Researcher: The surface this nanobody covers on the DUF493 domain-containing protein from Deferribacter spans several strands, the neighbouring helices and part of the N-terminus.

The target sequence is: MKGIDKQKIKDLIDFPVIYTFKIIGVNSDSFILDVEGIFSQKEILSLKWEKSRLNKYISATVIVEISNEDELIAYYEKIKAIKEVKYFL

The starting binder is: EVQLVESGGGLVQPGGSLRLSCAASGRTSSIFAPGWFRQAPGQEREFVALILLIIGHTDYSDSAKGRFTISRDNAKNTVYLQMNSLKPEDTGVYFCAAWRIGPSLEEYWGQGTQVTVSS

Here is the predicted structure of the unmutated complex.
């Protein structure tokens, strides 16, 4: 992402870090596959799926080790690019 | 911990505007993702807007895009939702939310403020 202040990230987070992503999107097979694909090259420490009350949305809570600020940014860019994502943390 | 207090709700005519405020207190230096959600009676709570501060990213729901603007006053630890071109469908309780990002997500919610859009 352009304009990201990497020094601010480094001031807020001590790397390496066990980091939790939360990704909310449409409850569809394609969204689920996209999320899993993002983390396919990473050792996943925890992955939990939760559906919204009316099953319209699904959230992934993904815990992974992140080595540095560049890796963190790269994952957020991949998450942002998911077609059916609604919001993420 | 963190406490969130919303204000600015009220009754407004269709086409009108309101600005909601969310004052945060407590250990707010670690909050990375303030946001707004809303809930109409009989409906599930729905996403409206969010700032992911750590990367400077802002998201809006489809219904909010072009009409609502989320913003933050860093000096006051306050997050705003400017709501323009209000419609009856926007009626509901608006909740401020915030997440502490890091090794574990911590989720905080306010008590809500009522917005009613009616002729």
């Amino acid at each position: 992402m352009k304009g990201i202040d990497k020094q601010k990230i480094k001031d807020l987070i001590d790397f390496p870090v066990i980091y939790t992503f939360k990704i909310i999107g449409v409850n569809s097979d394609s969204f689920i596959l996209d999320v899993e694909g993002i983390f396919s090259q990473k050792e996943i420490l925890s992955l939990k799926w939760e559906k919204s009350r009316l099953n319209k949305y699904i959230s992934a809570t993904v815990i992974v080790e992140i080595s540095n600020e560049d890796e963190l940014i790269a994952y957020y860019e991949k998450i942002k690019a998911i077609k059916e994502v609604k919001y993420f943390l | 911990e963190v406490q969130l207090v919303e204000s600015g709700g009220g009754l407004v005519q269709p086409g009108g505007s309101l600005r909601l405020s969310c004052a945060a207190s407590g250990r707010t230096s670690s909050i990375f993702a303030p946001g707004w959600f809303r809930q109409a009676p009989g409906q599930e709570r729905e996403f409206v807007a969010l700032i992911l501060l750590i990367i400077g990213h802002t998201d809006y729901s489809d219904s909010a895009k072009g009409r609502f603007t989320i913003s933050r006053d860093n000096a006051k630890n306050t997050v705003y939702l400017q709501m323009n071109s209000l419609k009856p469908e926007d009626t509901g309780v608006y909740f401020c939310a915030a997440w502490r990002i890091g090794p574990s997500l911590e989720e905080y919610w306010g008590q809500g403020t009522q917005v009613t859009v009616s002729s």

Modeller: All structures here are computed, and each substitution's effect is inferred from those predictions rather than measured. Numbering runs sequentially along each chain, without an antibody scheme. At the start, the binder's CDR2 lies against target Y76, F88 and L89, CDR3 reaches T20 and L89, and the framework meets K86 and Y87.

Researcher: The first round is W99→M, in the binder's CDR3. Better, worse or a tie?

Modeller: Far worse, as predicted. The tryptophan rests against target L89, whereas the methionine variant cannot be placed on the target with confidence. The broad ring may support the interface in a way a flexible chain cannot, but there are no reliable new contacts to compare.

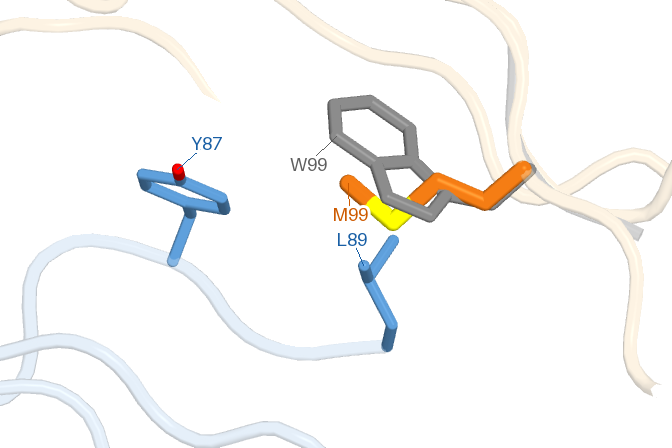
W99→M laid onto the earlier pose near target Y87 and L89, with the old side chain gray, the new one orange and target residues blue. Only one of the repeated predictions is pictured each time, with dashes for its possible hydrogen bonds; the text follows the consensus of the predictions, so the two can differ.

Researcher: Is I54→Y, in CDR2, bad news for binding?

Modeller: Yes, predicted binding suffers badly. The isoleucine sits against target I13, while the tyrosine meets L12 instead. A long aromatic side chain with a polar tip probably fits this hydrophobic spot poorly. The starting design remains the baseline.

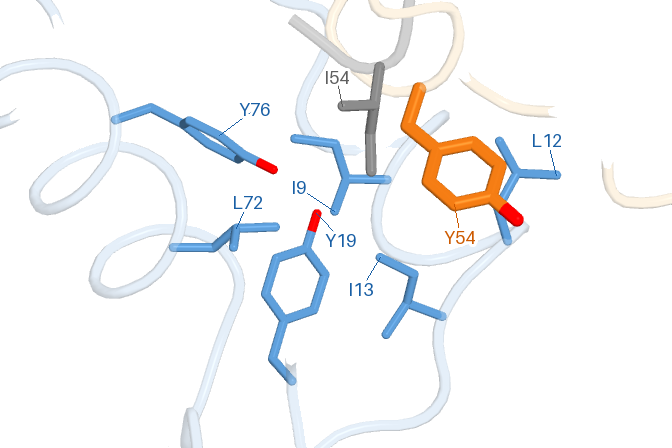
I54→Y among target I9, L12, I13, Y19, L72 and Y76.

Researcher: How would you characterise G102→R, in CDR3?

Modeller: Predicted binding is essentially unchanged. Glycine's backbone hydrogen bond with the backbone of target T20 gives way to a bond from arginine to the backbone of target L12. One may compensate for the other. Ties are not carried forward, so glycine stays.

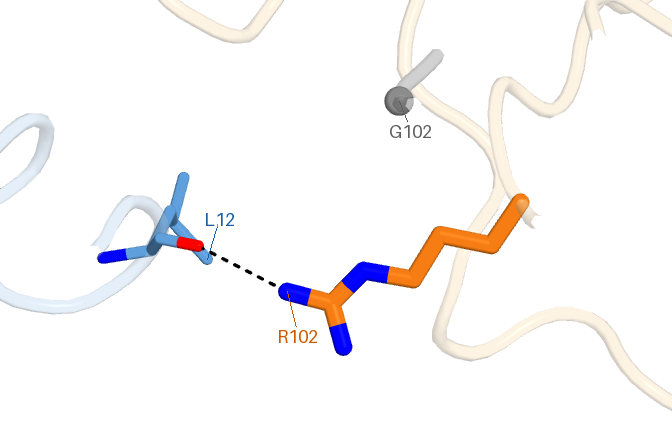
G102→R near target L12, with the old binder laid onto the new pose.

Researcher: Would swapping the baseline for the L105→I variant improve our binder?

Modeller: No, it is modelled as a lateral change. This CDR3 leucine touches target T20 and K22, and isoleucine keeps only T20. Moving the side chain's branch point costs a contact that seems to matter little.

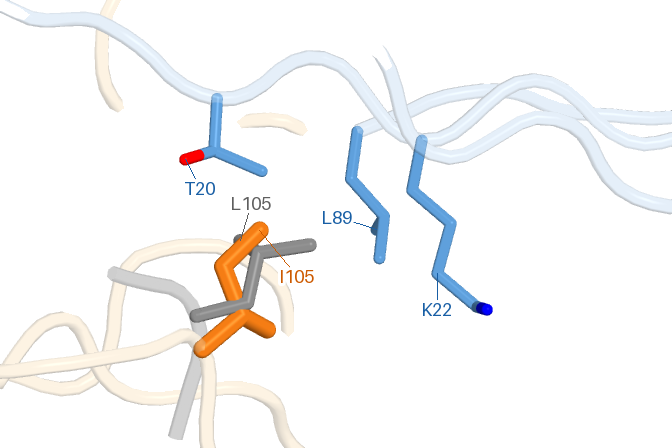
L105→I beside target T20, K22 and L89.

Researcher: Weaker or stronger with I101→V?

Modeller: Neither, in the prediction. The shorter CDR3 side chain gives up its packing against target L89 and only grazes L12. Other binder residues also cover L89, which may explain why the loss is tolerated.

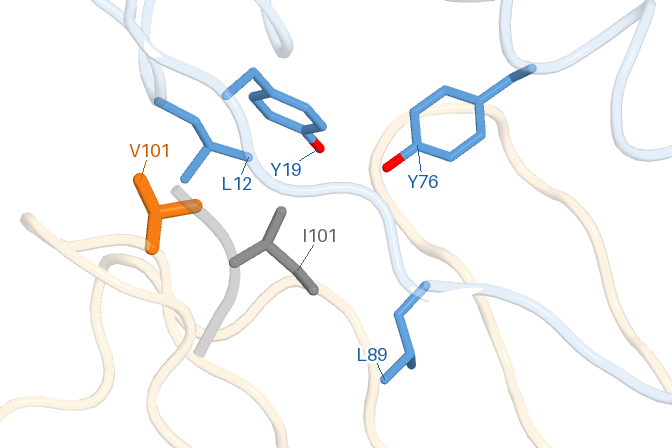
I101→V with target L12, Y19, Y76 and L89.

Researcher: Does W99→R push affinity up or down?

Modeller: Predicted affinity goes down. Arginine keeps the contact with target L89, adds Y19, and hydrogen bonds to the backbones of T20 and L89. Contacts shift elsewhere too, with binder L52 losing target L89. Taken with the methionine result, this suggests that tryptophan's rigid ring supplies something that extra hydrogen bonds do not replace.

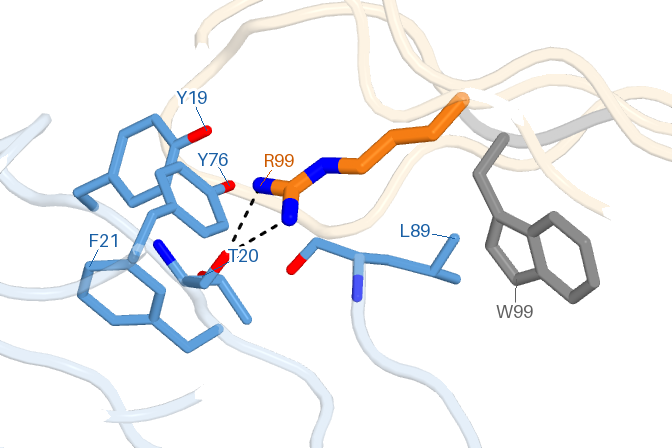
W99→R among target Y19, T20, F21, Y76 and L89.

Researcher: How would you tag I54→S: better, worse or a tie?

Modeller: Worse, by the prediction. Serine loses the packing against target I13 and merely brushes I9 and L12, while binder I55 loses target I4. A small polar group probably leaves this nonpolar patch poorly covered.

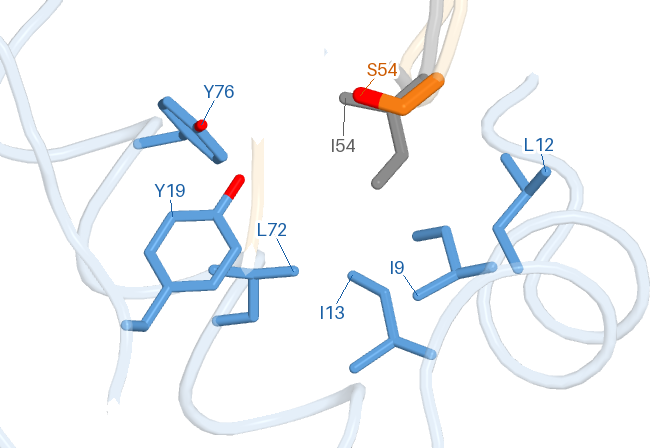
I54→S near target I9, L12, I13 and Y76.

Researcher: Does D59→S, in CDR2, spell trouble for binding?

Modeller: No, predicted binding rises, and this variant becomes the baseline. Aspartate only skims target K86, Y87 and F88, whereas serine settles against Y87. Binder L53 and I54 gain backbone-to-backbone hydrogen bonds with target I4, and I54 trades target I13 for Y76. Binder E44 loses its contacts with target L54 and the backbone of target R53. A small neutral residue may sit more easily beside the aromatic ring than a carboxylate, which is costly to strip of water, though the wider rearrangement could also contribute.

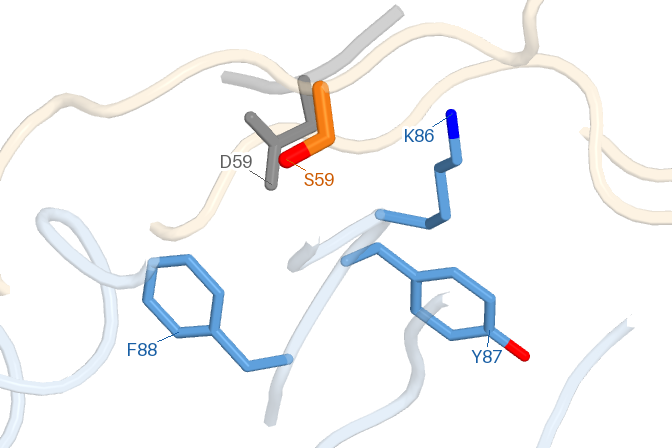
D59→S beside target K86, Y87 and F88.

Researcher: With S59 in place, what is the outcome of L52→N?

Modeller: Improved predicted binding, so the baseline now carries both substitutions. Leucine contacts target Y76, F88 and L89. Asparagine keeps the two aromatics and releases L89, while binder I55 gains target I73. The compact amide may let CDR2 settle better against that helix, but no new hydrogen bond explains the gain.

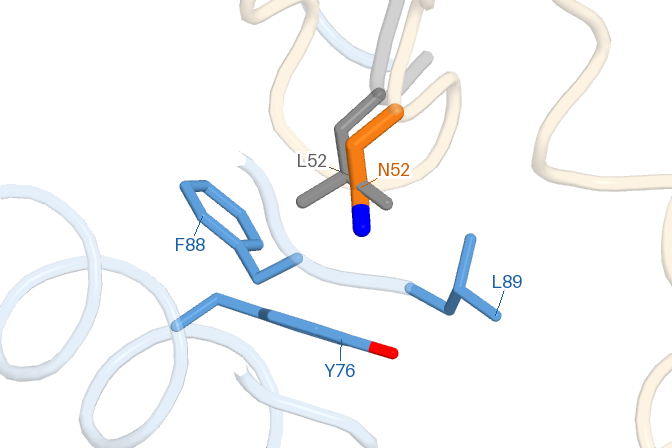
L52→N with target Y76, F88 and L89.

Researcher: Would the I54→V variant be an improvement on that baseline?

Modeller: No, it is a sideways move in the prediction. Isoleucine now lies against target L72 and Y76 and bonds to the backbone of I4. Valine retains only Y76, but contacts appear elsewhere, including binder S30 with target L12 and binder I101 with target Y19. A slightly smaller branched hydrophobe appears sufficient.

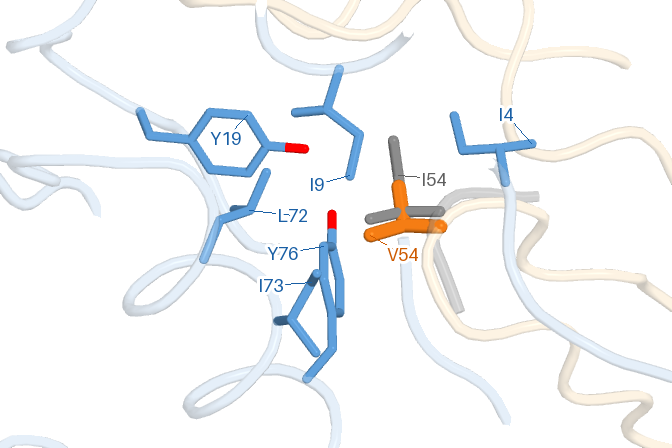
I54→V among target I4, I9, Y19, L72, I73 and Y76.

Researcher: Is the binder weaker or stronger with L105→S?

Modeller: Neither, as modelled. In this baseline leucine meets target T20 and L89, while serine scarcely reaches T20. Binder I54 loses its bond to target I4, and new contacts include binder P103 with target V17. As with isoleucine, the packing at position 105 looks dispensable.

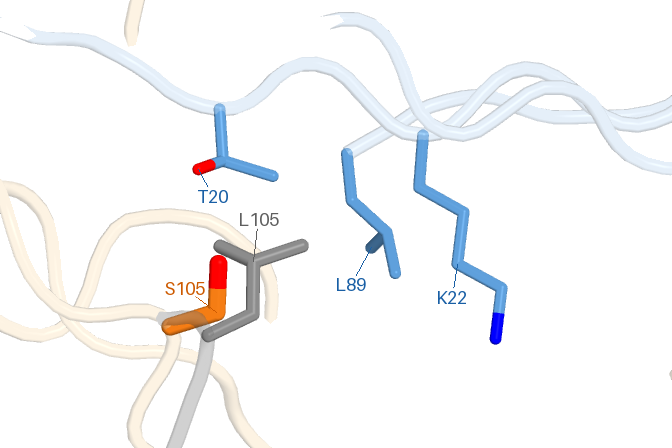
L105→S near target T20, K22 and L89.

Researcher: In your view, which way does I54→G move affinity?

Modeller: Sharply down, in the prediction. Glycine gives up target L72 and Y76 and the bond to I4, leaving faint contact with I4, D5 and I9. The salt bridge between binder E44 and target R53 also goes, and binder R72 comes close to the like-charged target K8. Removing the side chain probably leaves a gap and loosens the loop.

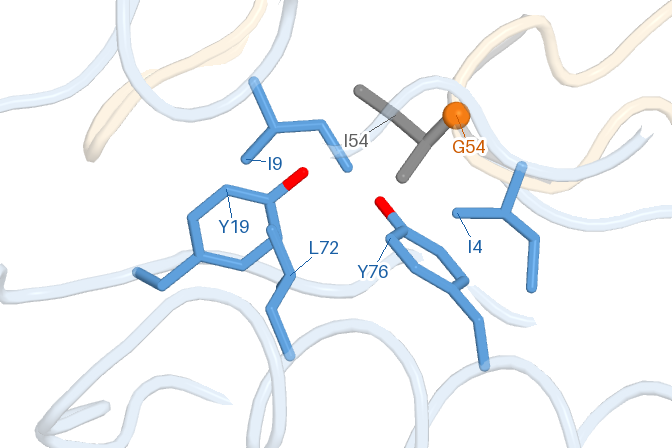
I54→G with target I4, I9, Y19, L72 and Y76.

Researcher: This round is G56→D, also in CDR2. Better, worse or a tie?

Modeller: A predicted tie. Glycine lightly touches target M1, K2 and G3, and aspartate grazes only G3, so the charge finds no partner. Binder N52, I54 and I55 each lose a contact, perhaps offset by gains such as binder S29 bonding through its backbone to target K8.

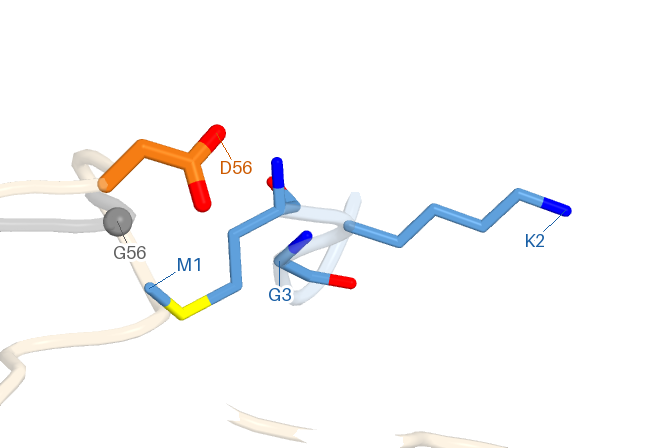
G56→D beside target M1, K2 and G3.

Researcher: Frankly, does G56→L hurt binding?

Modeller: No, the prediction is neutral. Leucine makes firmer contact with target G3 than glycine does, while binder N52 loses target Y76 and binder I54 loses its bond to target I4. Hydrophobic bulk seems to earn little beside this terminal loop.

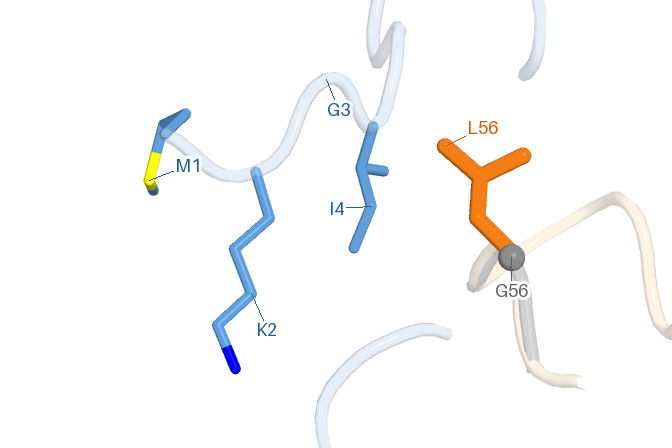
G56→L alongside target M1, K2, G3 and I4.

Researcher: Describe what G102→S does to binding.

Modeller: Computed binding stays about the same. In this baseline glycine is only just in reach of target T20, and serine has no consistent target contact. Together with the arginine round, that suggests the interface asks little of this side chain.

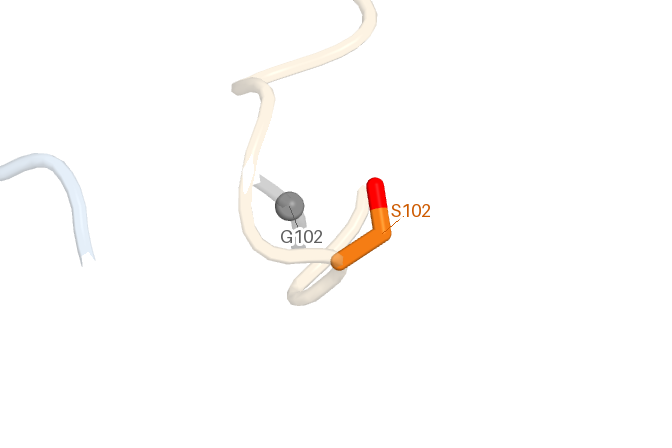
G102→S, with no target residue close enough to be drawn.

Researcher: Would we gain by replacing the baseline with I55→S?

Modeller: No, that is a predicted setback. Isoleucine spans target I73, Y76, K80 and F88, and serine keeps only Y76 and F88. Binder N52 gains a hydrogen bond to the backbone of target F88, but other contacts go, including binder E44's salt bridge. Bridging the helix and strand probably takes more nonpolar bulk than serine offers.

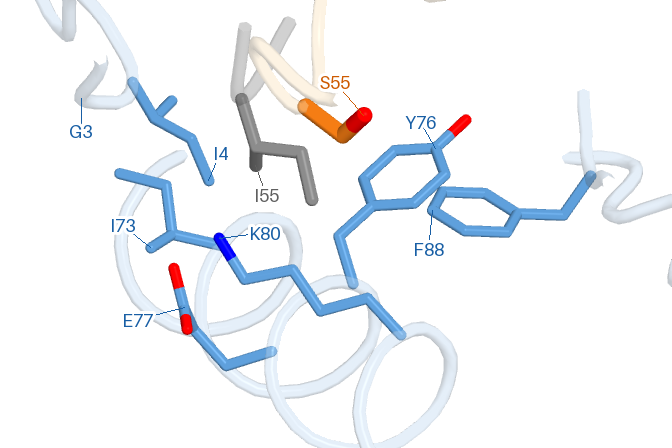
I55→S among target I73, Y76, E77, K80 and F88.

Researcher: Weaker or stronger with P103→I, in CDR3?

Modeller: Neither is expected. Both residues hydrogen bond through their backbone to target T20, which may be why the exchange is tolerated. Isoleucine also leans on target I18, without evident benefit.

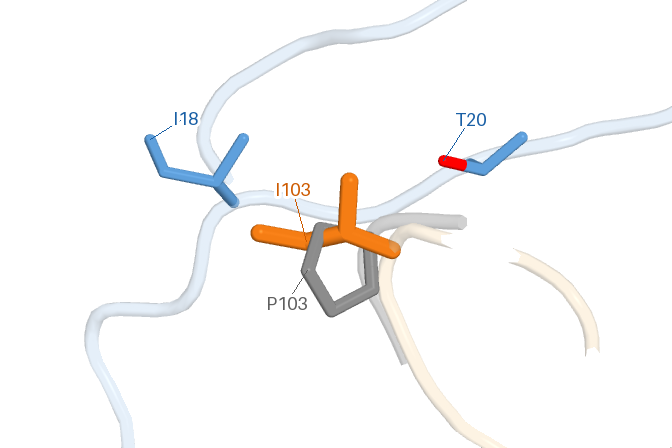
P103→I next to target I18 and T20.

Researcher: Do you expect G56→N to raise or lower affinity?

Modeller: Neither, it seems from the prediction. Like glycine, asparagine makes only glancing contact with target M1 and G3. Nearby contacts reshuffle, with binder I55 exchanging target I73 for E77. Charged, hydrophobic and neutral polar replacements all tie, so position 56 appears permissive.

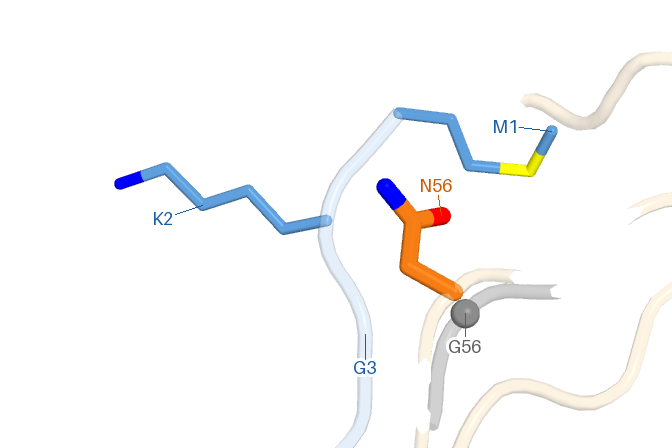
G56→N near target M1, K2 and G3.

Researcher: Which design comes out best overall?

Modeller: The one carrying D59→S and L52→N, which is predicted to bind better than the start and has a confidently modelled interface.

Its sequence is: EVQLVESGGGLVQPGGSLRLSCAASGRTSSIFAPGWFRQAPGQEREFVALINLIIGHTSYSDSAKGRFTISRDNAKNTVYLQMNSLKPEDTGVYFCAAWRIGPSLEEYWGQGTQVTVSS

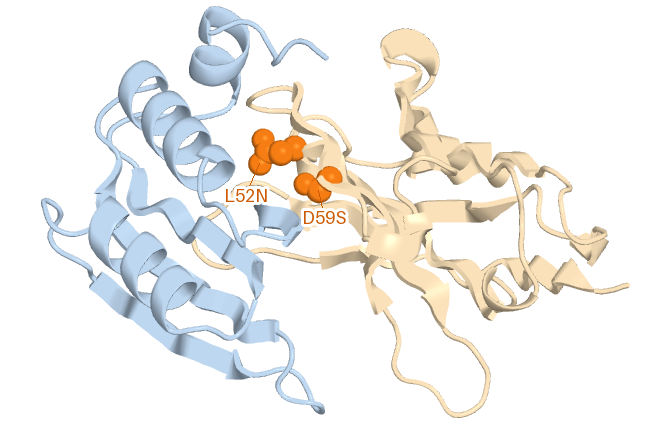
The whole final complex, with the target pale blue, the binder pale orange and the changed side chains N52 and S59 as orange spheres.

Researcher: So what does this target want from a binder?

Modeller: The predictions favor well-fitted nonpolar coverage of its helix face and C-terminal strand. In the binder, that means tryptophan at 99 against target L89, isoleucine or valine at 54 against target Y76, and isoleucine at 55 reaching from target I73 to F88. Beside these, they favor compact, uncharged polar residues: serine at 59 against target Y87, and asparagine at 52 against target Y76 and F88.

Binder F37 and F47 also cover target Y87, and binder E44 and D62 form salt bridges with target R53 and K86 respectively, though no substitution tests those positions. Binder positions 56, 101, 102, 103 and 105 accept the replacements tried without gain. The predictions argue against methionine or arginine at 99, tyrosine, serine or glycine at 54, serine at 55, and keeping aspartate at 59.